Side-chain changes in a nanobody designed against MreC

The starting design was a 115-residue nanobody (VHH) modelled against strands and loops of the cell shape-determining protein MreC from the Microgenomates group. Every structure here, and every gain, loss or tie, was a computational estimate and not a measurement.

Target sequence: MKIDLGGSEGVEIGMNLVSENIYVGRVVLVNDRESLVQLPTDPNSRMPVVVKQPGSTGFQARGLLIGKFGGQLVLERVLQEEEIRQGDLVVTSGEEGYLPDLVIGQIKEVVKGTAEIYQQAAVSPLIDYSSLRFVFLVMP

Starting binder sequence: EVQLVESGGGLVQAGESLRLSCAASGSDIRIKDAGWYRQPPGKQREGVAAIDDLDKPGYAESVKGRFAISKANAKNTVYLQMNSLRPEDTAVYYCKVTVGLTDYWGQGTQVTVSS

Backbone model:
Amino acid sequence: MKIDLGGSEGVEIGMNLVSENIYVGRVVLVNDRESLVQLPTDPNSRMPVVVKQPGSTGFQARGLLIGKFGGQLVLERVLQEEEIRQGDLVVTSGEEGYLPDLVIGQIKEVVKGTAEIYQQAAVSPLIDYSSLRFVFLVMP
Amino acid sequence: EVQLVESGGGLVQAGESLRLSCAASGSDIRIKDAGWYRQPPGKQREGVAAIDDLDKPGYAESVKGRFAISKANAKNTVYLQMNSLRPEDTAVYYCKVTVGLTDYWGQGTQVTVSS
Repeated sequence: MKIDLGGSEGVEIGMNLVSENIYVGRVVLVNDRESLVQLPTDPNSRMPVVVKQPGSTGFQARGLLIGKFGGQLVLERVLQEEEIRQGDLVVTSGEEGYLPDLVIGQIKEVVKGTAEIYQQAAVSPLIDYSSLRFVFLVMP
Repeated sequence: EVQLVESGGGLVQAGESLRLSCAASGSDIRIKDAGWYRQPPGKQREGVAAIDDLDKPGYAESVKGRFAISKANAKNTVYLQMNSLRPEDTAVYYCKVTVGLTDYWGQGTQVTVSS
């Protein structure tokens, strides 16, 4: 996603874009008057996340959210022993320069193999990125 | 760049124990996640154990109760304690270490368990 704000406006690589409490994207390239934003659905996006029950103050699981071709999201690297369920929220963990506690999506379907050390889940994005009108850039 | 040095493999008899080590070297390394994988002869590589940034471990069912993963972040080292070894545990064991969002793999160490 391209935005019409760049280095001359104070944009820096790693800045988060948000809409209310929802994670939108992270700046990955900064030009003078424009910047490139990586969305969670980008095939090169790998984000540290946590899984929370709706309304909970804690988290039940940790994982890595991966963008897939076709705009899909997959939650990977969740230990087999951790509990994740359809409808649970996928939230930024605050690691690796991400702001904490921003919602990305909800678990759609859990895939749990008996011979695996990890489980996976399909994740539905909370928002339609193609329909965004306004986003906020979080300045340091 | 991160380099991994695996050690502790070898030939042992069934019922004995081994401890594998995987030491990470480089500038400003902080191990986030780590794991051990193995490739038995003629088979595909499989996950054995993993440990996350909060030191929470997970195990394949075939090794649960016999193997224990740990890490010592002060030494940038990941361990696999393998107890009650069986011939079916014979494999090349690989460590995987995650630093930031990048995964690094060791070259592997042979573990052979004779009956």

Numbering runs sequentially along each chain, without an antibody scheme. In the binder's CDR1, Lys32 formed salt bridges with target Glu95 and Glu96. In CDR2, Ala50 lay against target Tyr118, Asp52 paired with target Arg62, Leu54 rested on target Phe59 and Arg62, and Lys56 paired with target Glu82. Framework Lys64 reached target Glu81. In CDR3, Leu101 sat against target Pro48 and Glu96, and Asp103 paired with target Arg77. Binder Asp52, Asp53 and Lys96 lay near like charges on the target: Glu82, Glu95 and Arg77, respectively. Each variant was made from and compared with the best design so far, called the reference.

D103S in the binder was predicted to be a large regression from the starting design. Asp103 had formed a salt bridge with target Arg77, and with serine there the binder could not be placed reliably. Serine is short and neutral, which suggests that the pose depended on a carboxylate reaching this basic part of the target. The change was dropped.

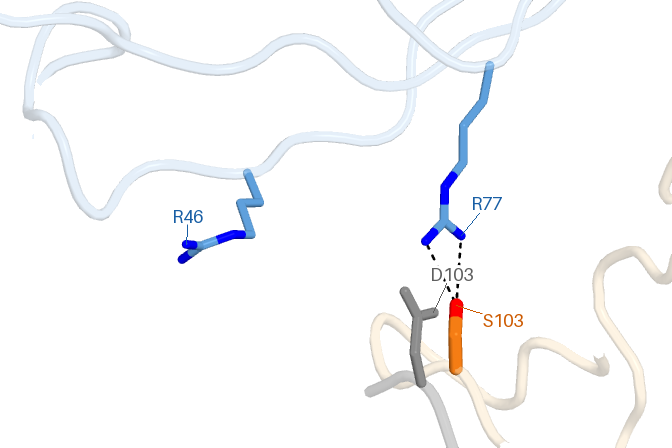
D103S beside target Arg46 and Arg77, with the old side chain in gray, the new one in orange and target residues in blue. The close-ups each come from a single predicted structure, whose polar contacts are dashed; the text goes by what most predictions agree on, which may be fewer bonds.

K32E on the binder sent predicted binding far down, and the reference stood. The lysine had paired with target Glu95 and Glu96, whereas the glutamate variant had no dependable pose. At least in this starting design, trading two attractions for an added negative charge was probably more than the interface could absorb.

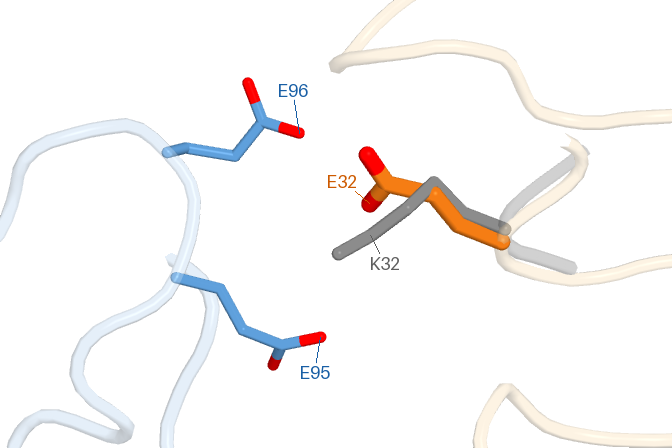
K32E with target Glu95 and Glu96.

Predicted binding deteriorated after K56N, so the lysine stayed. Binder Lys56 had lain along target Leu79 and Glu82 while forming a salt bridge with the latter, but asparagine only grazed them. Lysine likely suited the site because it offers both a long hydrocarbon stem and a positive tip.

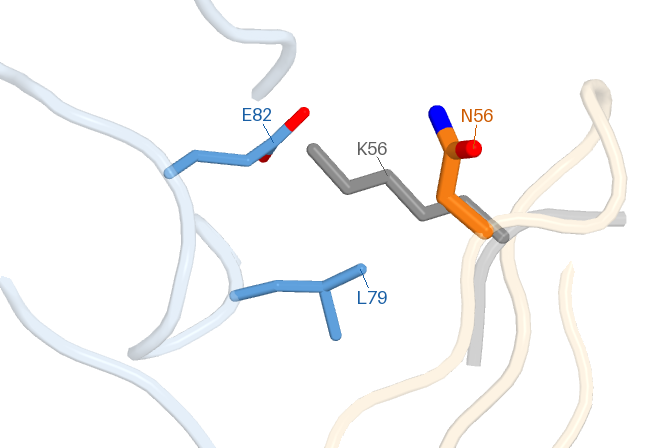
K56N with target Leu79 and Glu82.

The G58R variant was severely impaired in modelled binding and was set aside. Gly58 in CDR2 had made only faint contact with target Leu79 and Glu81, and no trustworthy pose emerged with arginine. The nearby acid might have welcomed a positive charge, but there may have been too little room for so large a side chain.

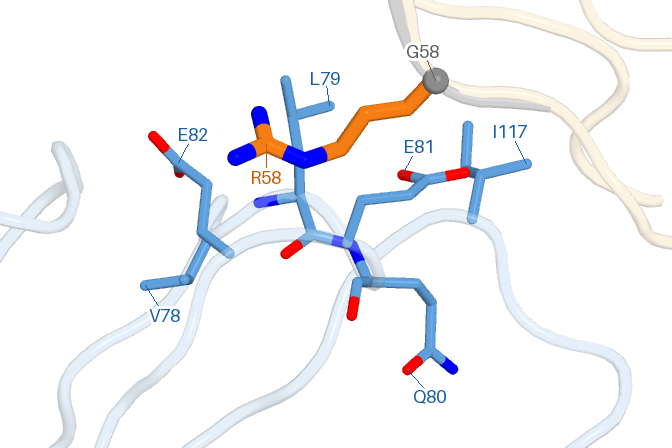
G58R laid onto the earlier design's pose, with target Leu79, Glu81, Glu82 and Ile117 among the residues drawn.

As a result of D53S, L54A and G100K together, predicted affinity increased, and this variant became the reference. Binder Asp53 had put a negative charge near target Glu95, whereas Ser53 hydrogen-bonded to it. Ala54 kept the leucine's contact with target Arg62 but not with Phe59, and Lys100, like the glycine before it, only brushed target Glu96. Replacing a repulsion with a hydrogen bond was a plausible reason for the gain, though this variant isolated none of the changes.

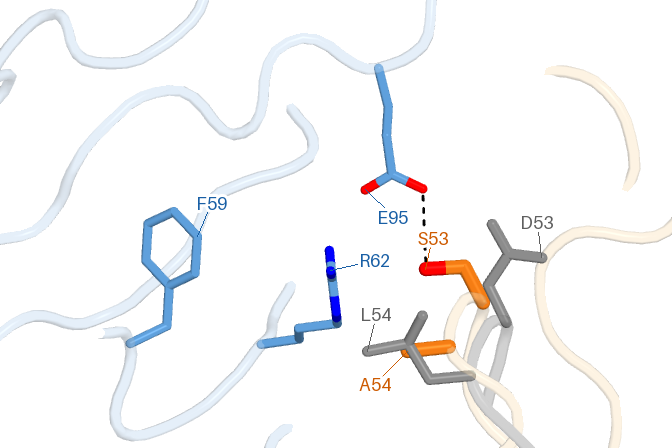
D53S and L54A with target Phe59, Arg62 and Glu95.

The combination of K32I, K56P and D103Y was a large computed step back from the new reference and was not kept. It removed the binder's salt bridges to target Glu95, Glu96, Glu82 and Arg77, and left no reliable pose. The damage could not be divided among the changes, although single substitutions at all three positions had already been costly.

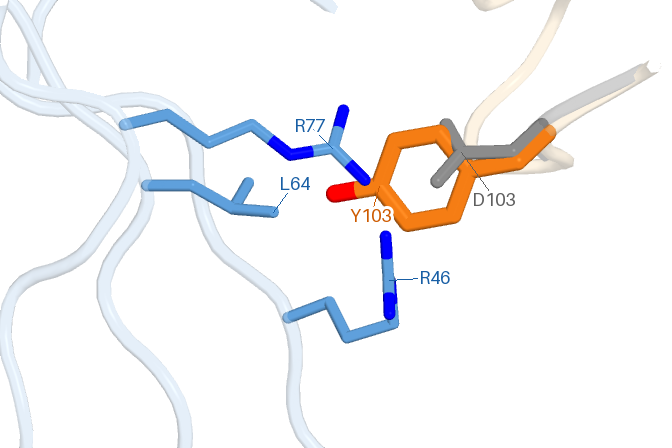
D103Y laid onto the earlier design's pose, with target Arg46, Leu64 and Arg77.

K100G on the binder left predicted binding about flat, and the reference kept Lys100. Either residue scarcely reached target Glu96, although with glycine the neighbouring binder Leu101 lost its contact with target Pro48. Since undoing G100K made so little difference, the earlier gain probably came from D53S, L54A or both.

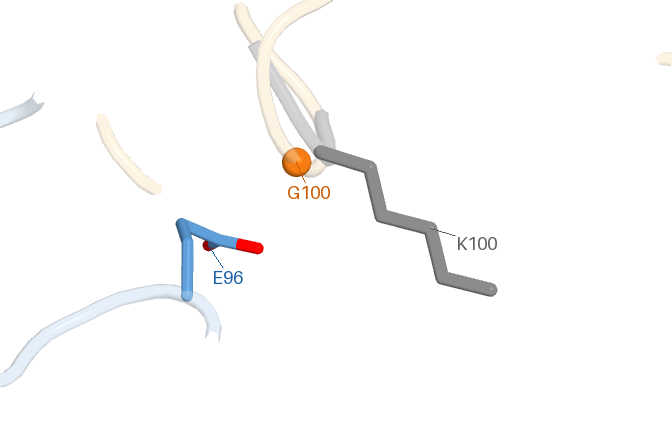
K100G with target Glu96.

Modelled binding deteriorated sharply after A50N, K100L and D103G, and none was carried forward. Binder Ala50 had rested on target Tyr118, Lys100 had been marginal, and Asp103 had paired with target Arg77. The variant could not be positioned with confidence. Losing the aspartate may have been enough, as with D103S, so the effect of a larger, polar residue at position 50 remained unknown.

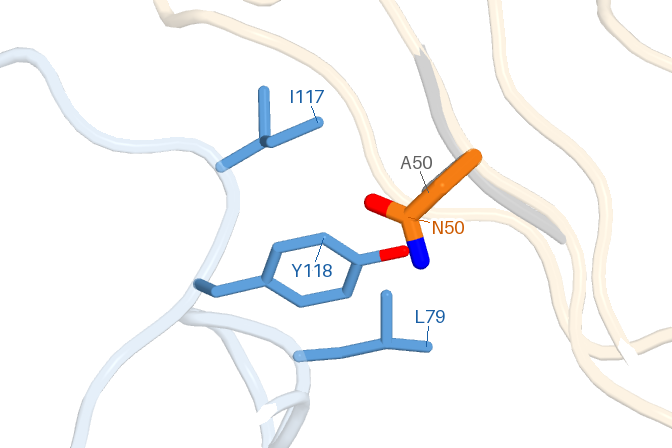
A50N laid onto the earlier design's pose, with target Leu79, Ile117 and Tyr118.

In predicted binding, the K96W variant was improved, and it became the reference. Lys96 in CDR3 had held a positive charge close to target Arg77. Tryptophan instead packed against that arginine and target Tyr118, and binder Asp33 gained a salt bridge to Arg77. A neutral aromatic ring can lie against an arginine's flat guanidinium group, so the gain likely combined new packing with relief from repulsion.

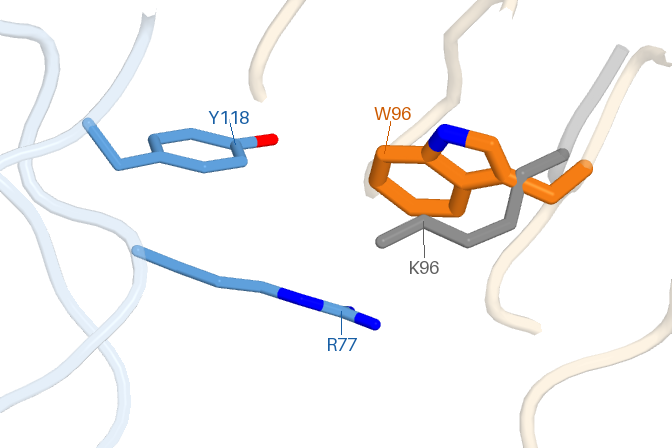
K96W with target Arg77 and Tyr118.

With P57F, K100H and L101Y, expected affinity decreased greatly, and the reference was retained. Binder positions 57 and 100 stayed at the fringe of the interface. Tyr101 kept the leucine's contacts with target Pro48 and Glu96 and added Leu64, but lost a backbone hydrogen bond to target Arg46. Elsewhere, binder Ser53 gained a hydrogen bond to target Arg62, while Asp33 lost its bridge to target Arg77 and Lys56 its packing against target Leu79 and Glu82. Such scattered effects suggested that the binder had shifted, without showing which change was responsible.

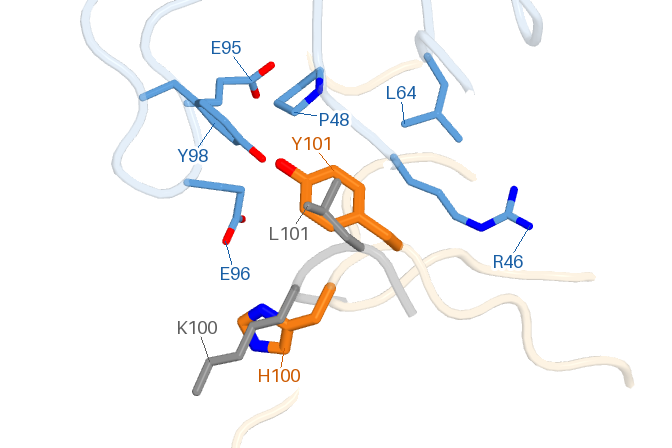
L101Y and K100H with target Arg46, Pro48, Leu64, Glu95, Glu96 and Tyr98.

K32L, S53H and Y59F together amounted to no clear predicted change from the reference, which stayed in place. Binder Leu32 gave up the salt bridge to target Glu95 and only skimmed the surface. His53 packed against that glutamate and hydrogen-bonded to both it and target Arg62, while Phe59 remained peripheral, near target Ile117. Packing against Arg62 passed from binder Ala54 to Asp52. The tie could have reflected either neutral changes or opposing ones.

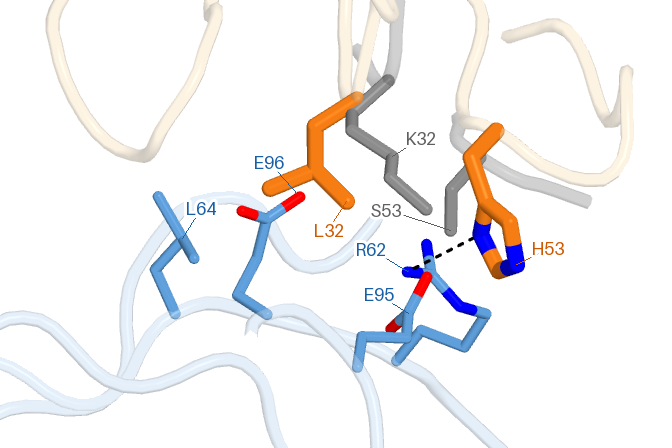
S53H and K32L with target Arg62, Leu64, Glu95 and Glu96.

K32L alone on the binder moved predicted binding up, and it was carried forward. Lys32 had formed a salt bridge with target Glu95, and leucine packed against the same residue. An exposed salt bridge can be worth little once its partners shed water, so contact with the glutamate's hydrocarbon portion may have served better here. The result also implied that S53H, Y59F or both had offset this benefit in the previous variant.

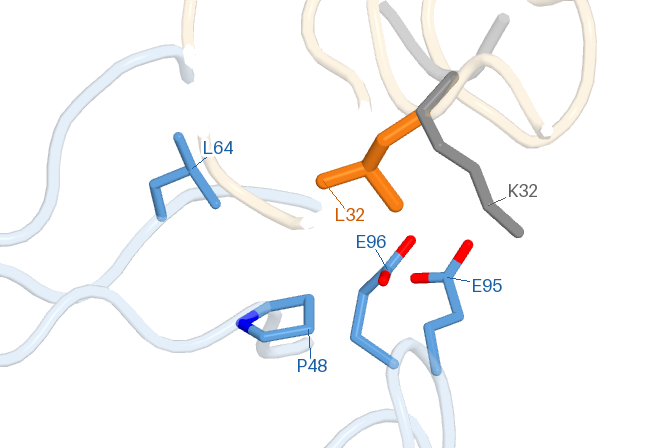
K32L with target Pro48, Leu64, Glu95 and Glu96.

Computed binding remained comparable after P57D, which was not adopted. Proline and aspartate at this CDR2 position both hardly touched target Leu79. Binder Ala54 lost its contact with target Arg62, and Lys56 its salt bridge with target Glu82. The contacts did not explain why those losses cost so little.

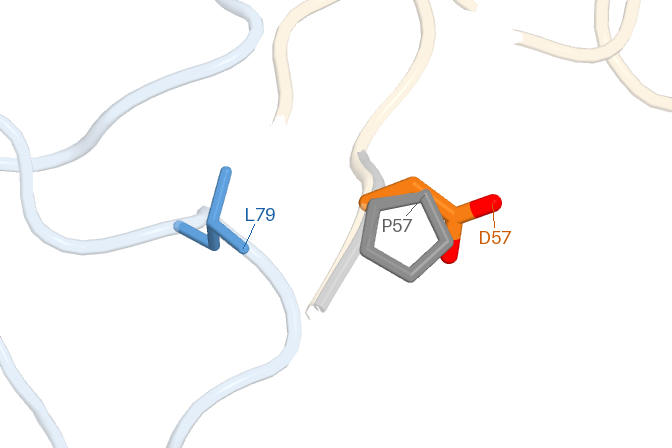
P57D with target Leu79.

The variant with G58Q, W96Y and D103F was heavily impaired in predicted binding and was discarded. In the reference, binder Gly58 lay lightly against the target, Trp96 rested on target Arg77, and Asp103 bridged target Arg46 and Arg77. No credible pose remained afterwards. This matched the other replacements of Asp103 and Gly58, and left open whether tyrosine could serve at position 96.

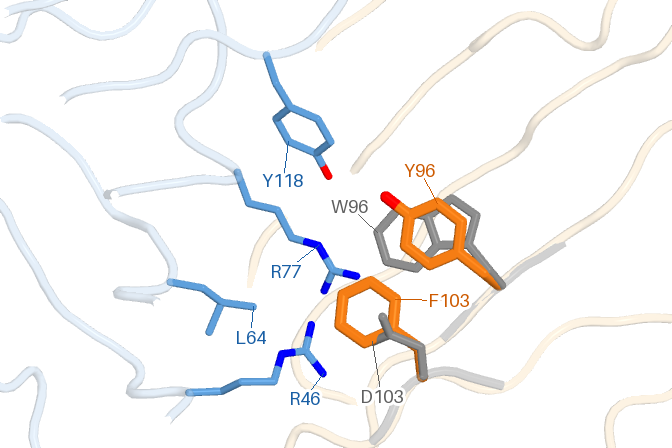
D103F and W96Y laid onto the earlier design's pose, with target Arg46, Leu64, Arg77 and Tyr118.

Following L32E, predicted affinity held about level, and the reference kept leucine. Binder Leu32 had leaned on target Glu95, whereas glutamate packed against target Glu96 despite their like charges. The same residue had been very damaging in the starting design. Perhaps the removal of binder Asp53 from this acidic area, or the added support around target Arg77, had made it tolerable, but the contacts did not settle this.

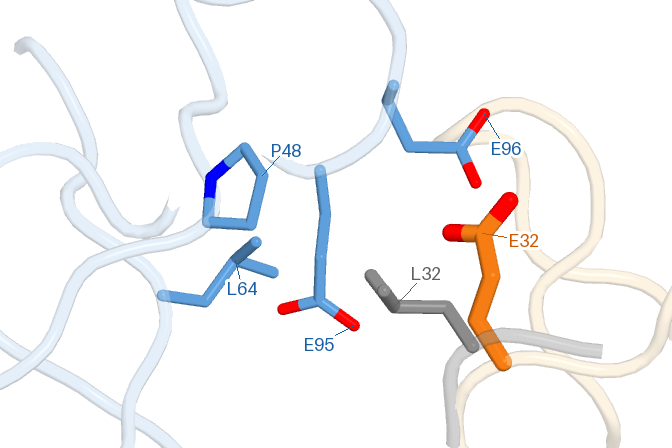
L32E with target Pro48, Leu64, Glu95 and Glu96.

The set S53T, P57V and T102W was a predicted regression from the reference and was dropped. Binder Thr53 kept the hydrogen bond to target Glu95 and added one to Arg62. Val57 stayed marginal, and Trp102 found no lasting contact where threonine had grazed target Arg46. Binder Leu32 moved from target Glu95 to Glu96, while Ala54 and Lys56 lost their packing against target Arg62 and Leu79, respectively. The lost packing may have outweighed the extra hydrogen bond, but no single change could be blamed.

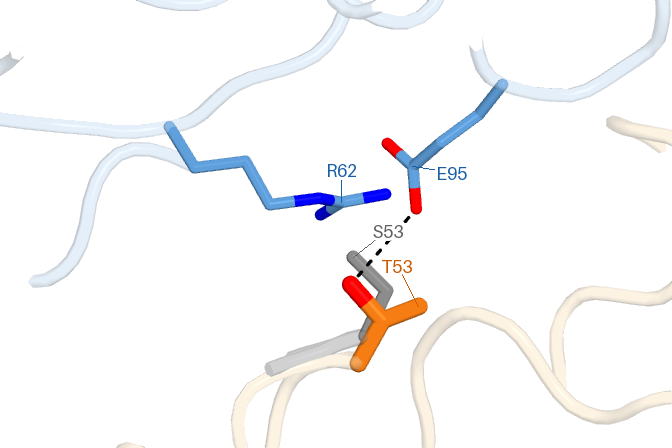
S53T with target Arg62 and Glu95.

P57K on the binder left modelled binding essentially flat, so proline stayed. Like proline, lysine only brushed target Leu79, and it came near target Glu81 without forming a salt bridge. Binder Lys56 lost its packing against Leu79. With either charge tolerated, position 57 appeared to contribute little directly.

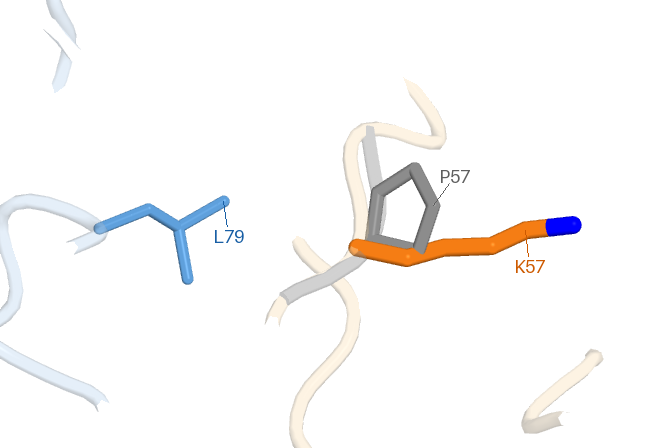
P57K with target Leu79.

The best design overall was the reference established by K32L, which carried K32L, D53S, L54A, K96W and G100K. It was predicted to bind far better than the starting design, and its interface was modelled with confidence.

Final binder sequence: EVQLVESGGGLVQAGESLRLSCAASGSDIRILDAGWYRQPPGKQREGVAAIDSADKPGYAESVKGRFAISKANAKNTVYLQMNSLRPEDTAVYYCWVTVKLTDYWGQGTQVTVSS

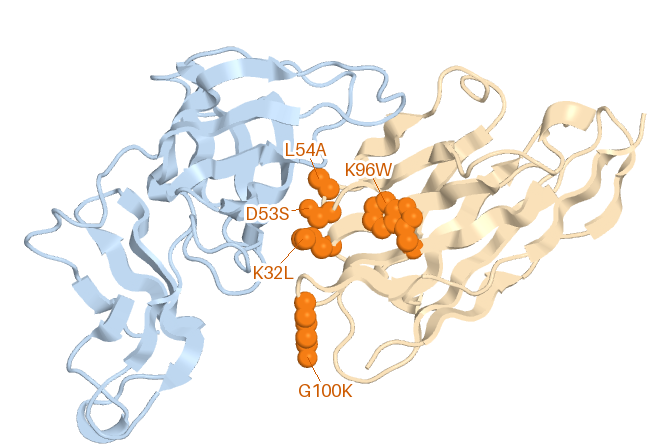
The final complex, with the target in pale blue, the binder in pale orange and the side chains that differ from the start as orange spheres.

The predictions favored a binder that met the target's Arg46 and Arg77 with acids and neutral packing. Binder Asp103 bridged both arginines, and every variant lacking it lost a reliable pose, though only D103S tested it alone. Around target Arg77, binder Asp33 added a salt bridge, Thr98 gave a hydrogen bond, and tryptophan was preferred to lysine at position 96. Binder Leu101 linked target Pro48 and Glu96 by packing while its backbone bonded to target Arg46.

At target Glu95, the predictions favored neutral partners: leucine at binder position 32, where tolerance of charge depended on the rest of the design, and a small hydrogen-bonding serine at 53, introduced together with Ala54 against target Arg62. Near target Leu79 and Glu82, the long, positive Lys56 was preferred to asparagine. Binder Lys64 on target Glu81 and Ala50 on target Tyr118 were also part of the interface, but were not tested individually. Positions 57 and 100 tolerated the single changes tried. The predictions argued against replacing Asp103, shortening Lys56, putting a large side chain in place of Gly58, or leaving a positive charge beside target Arg77.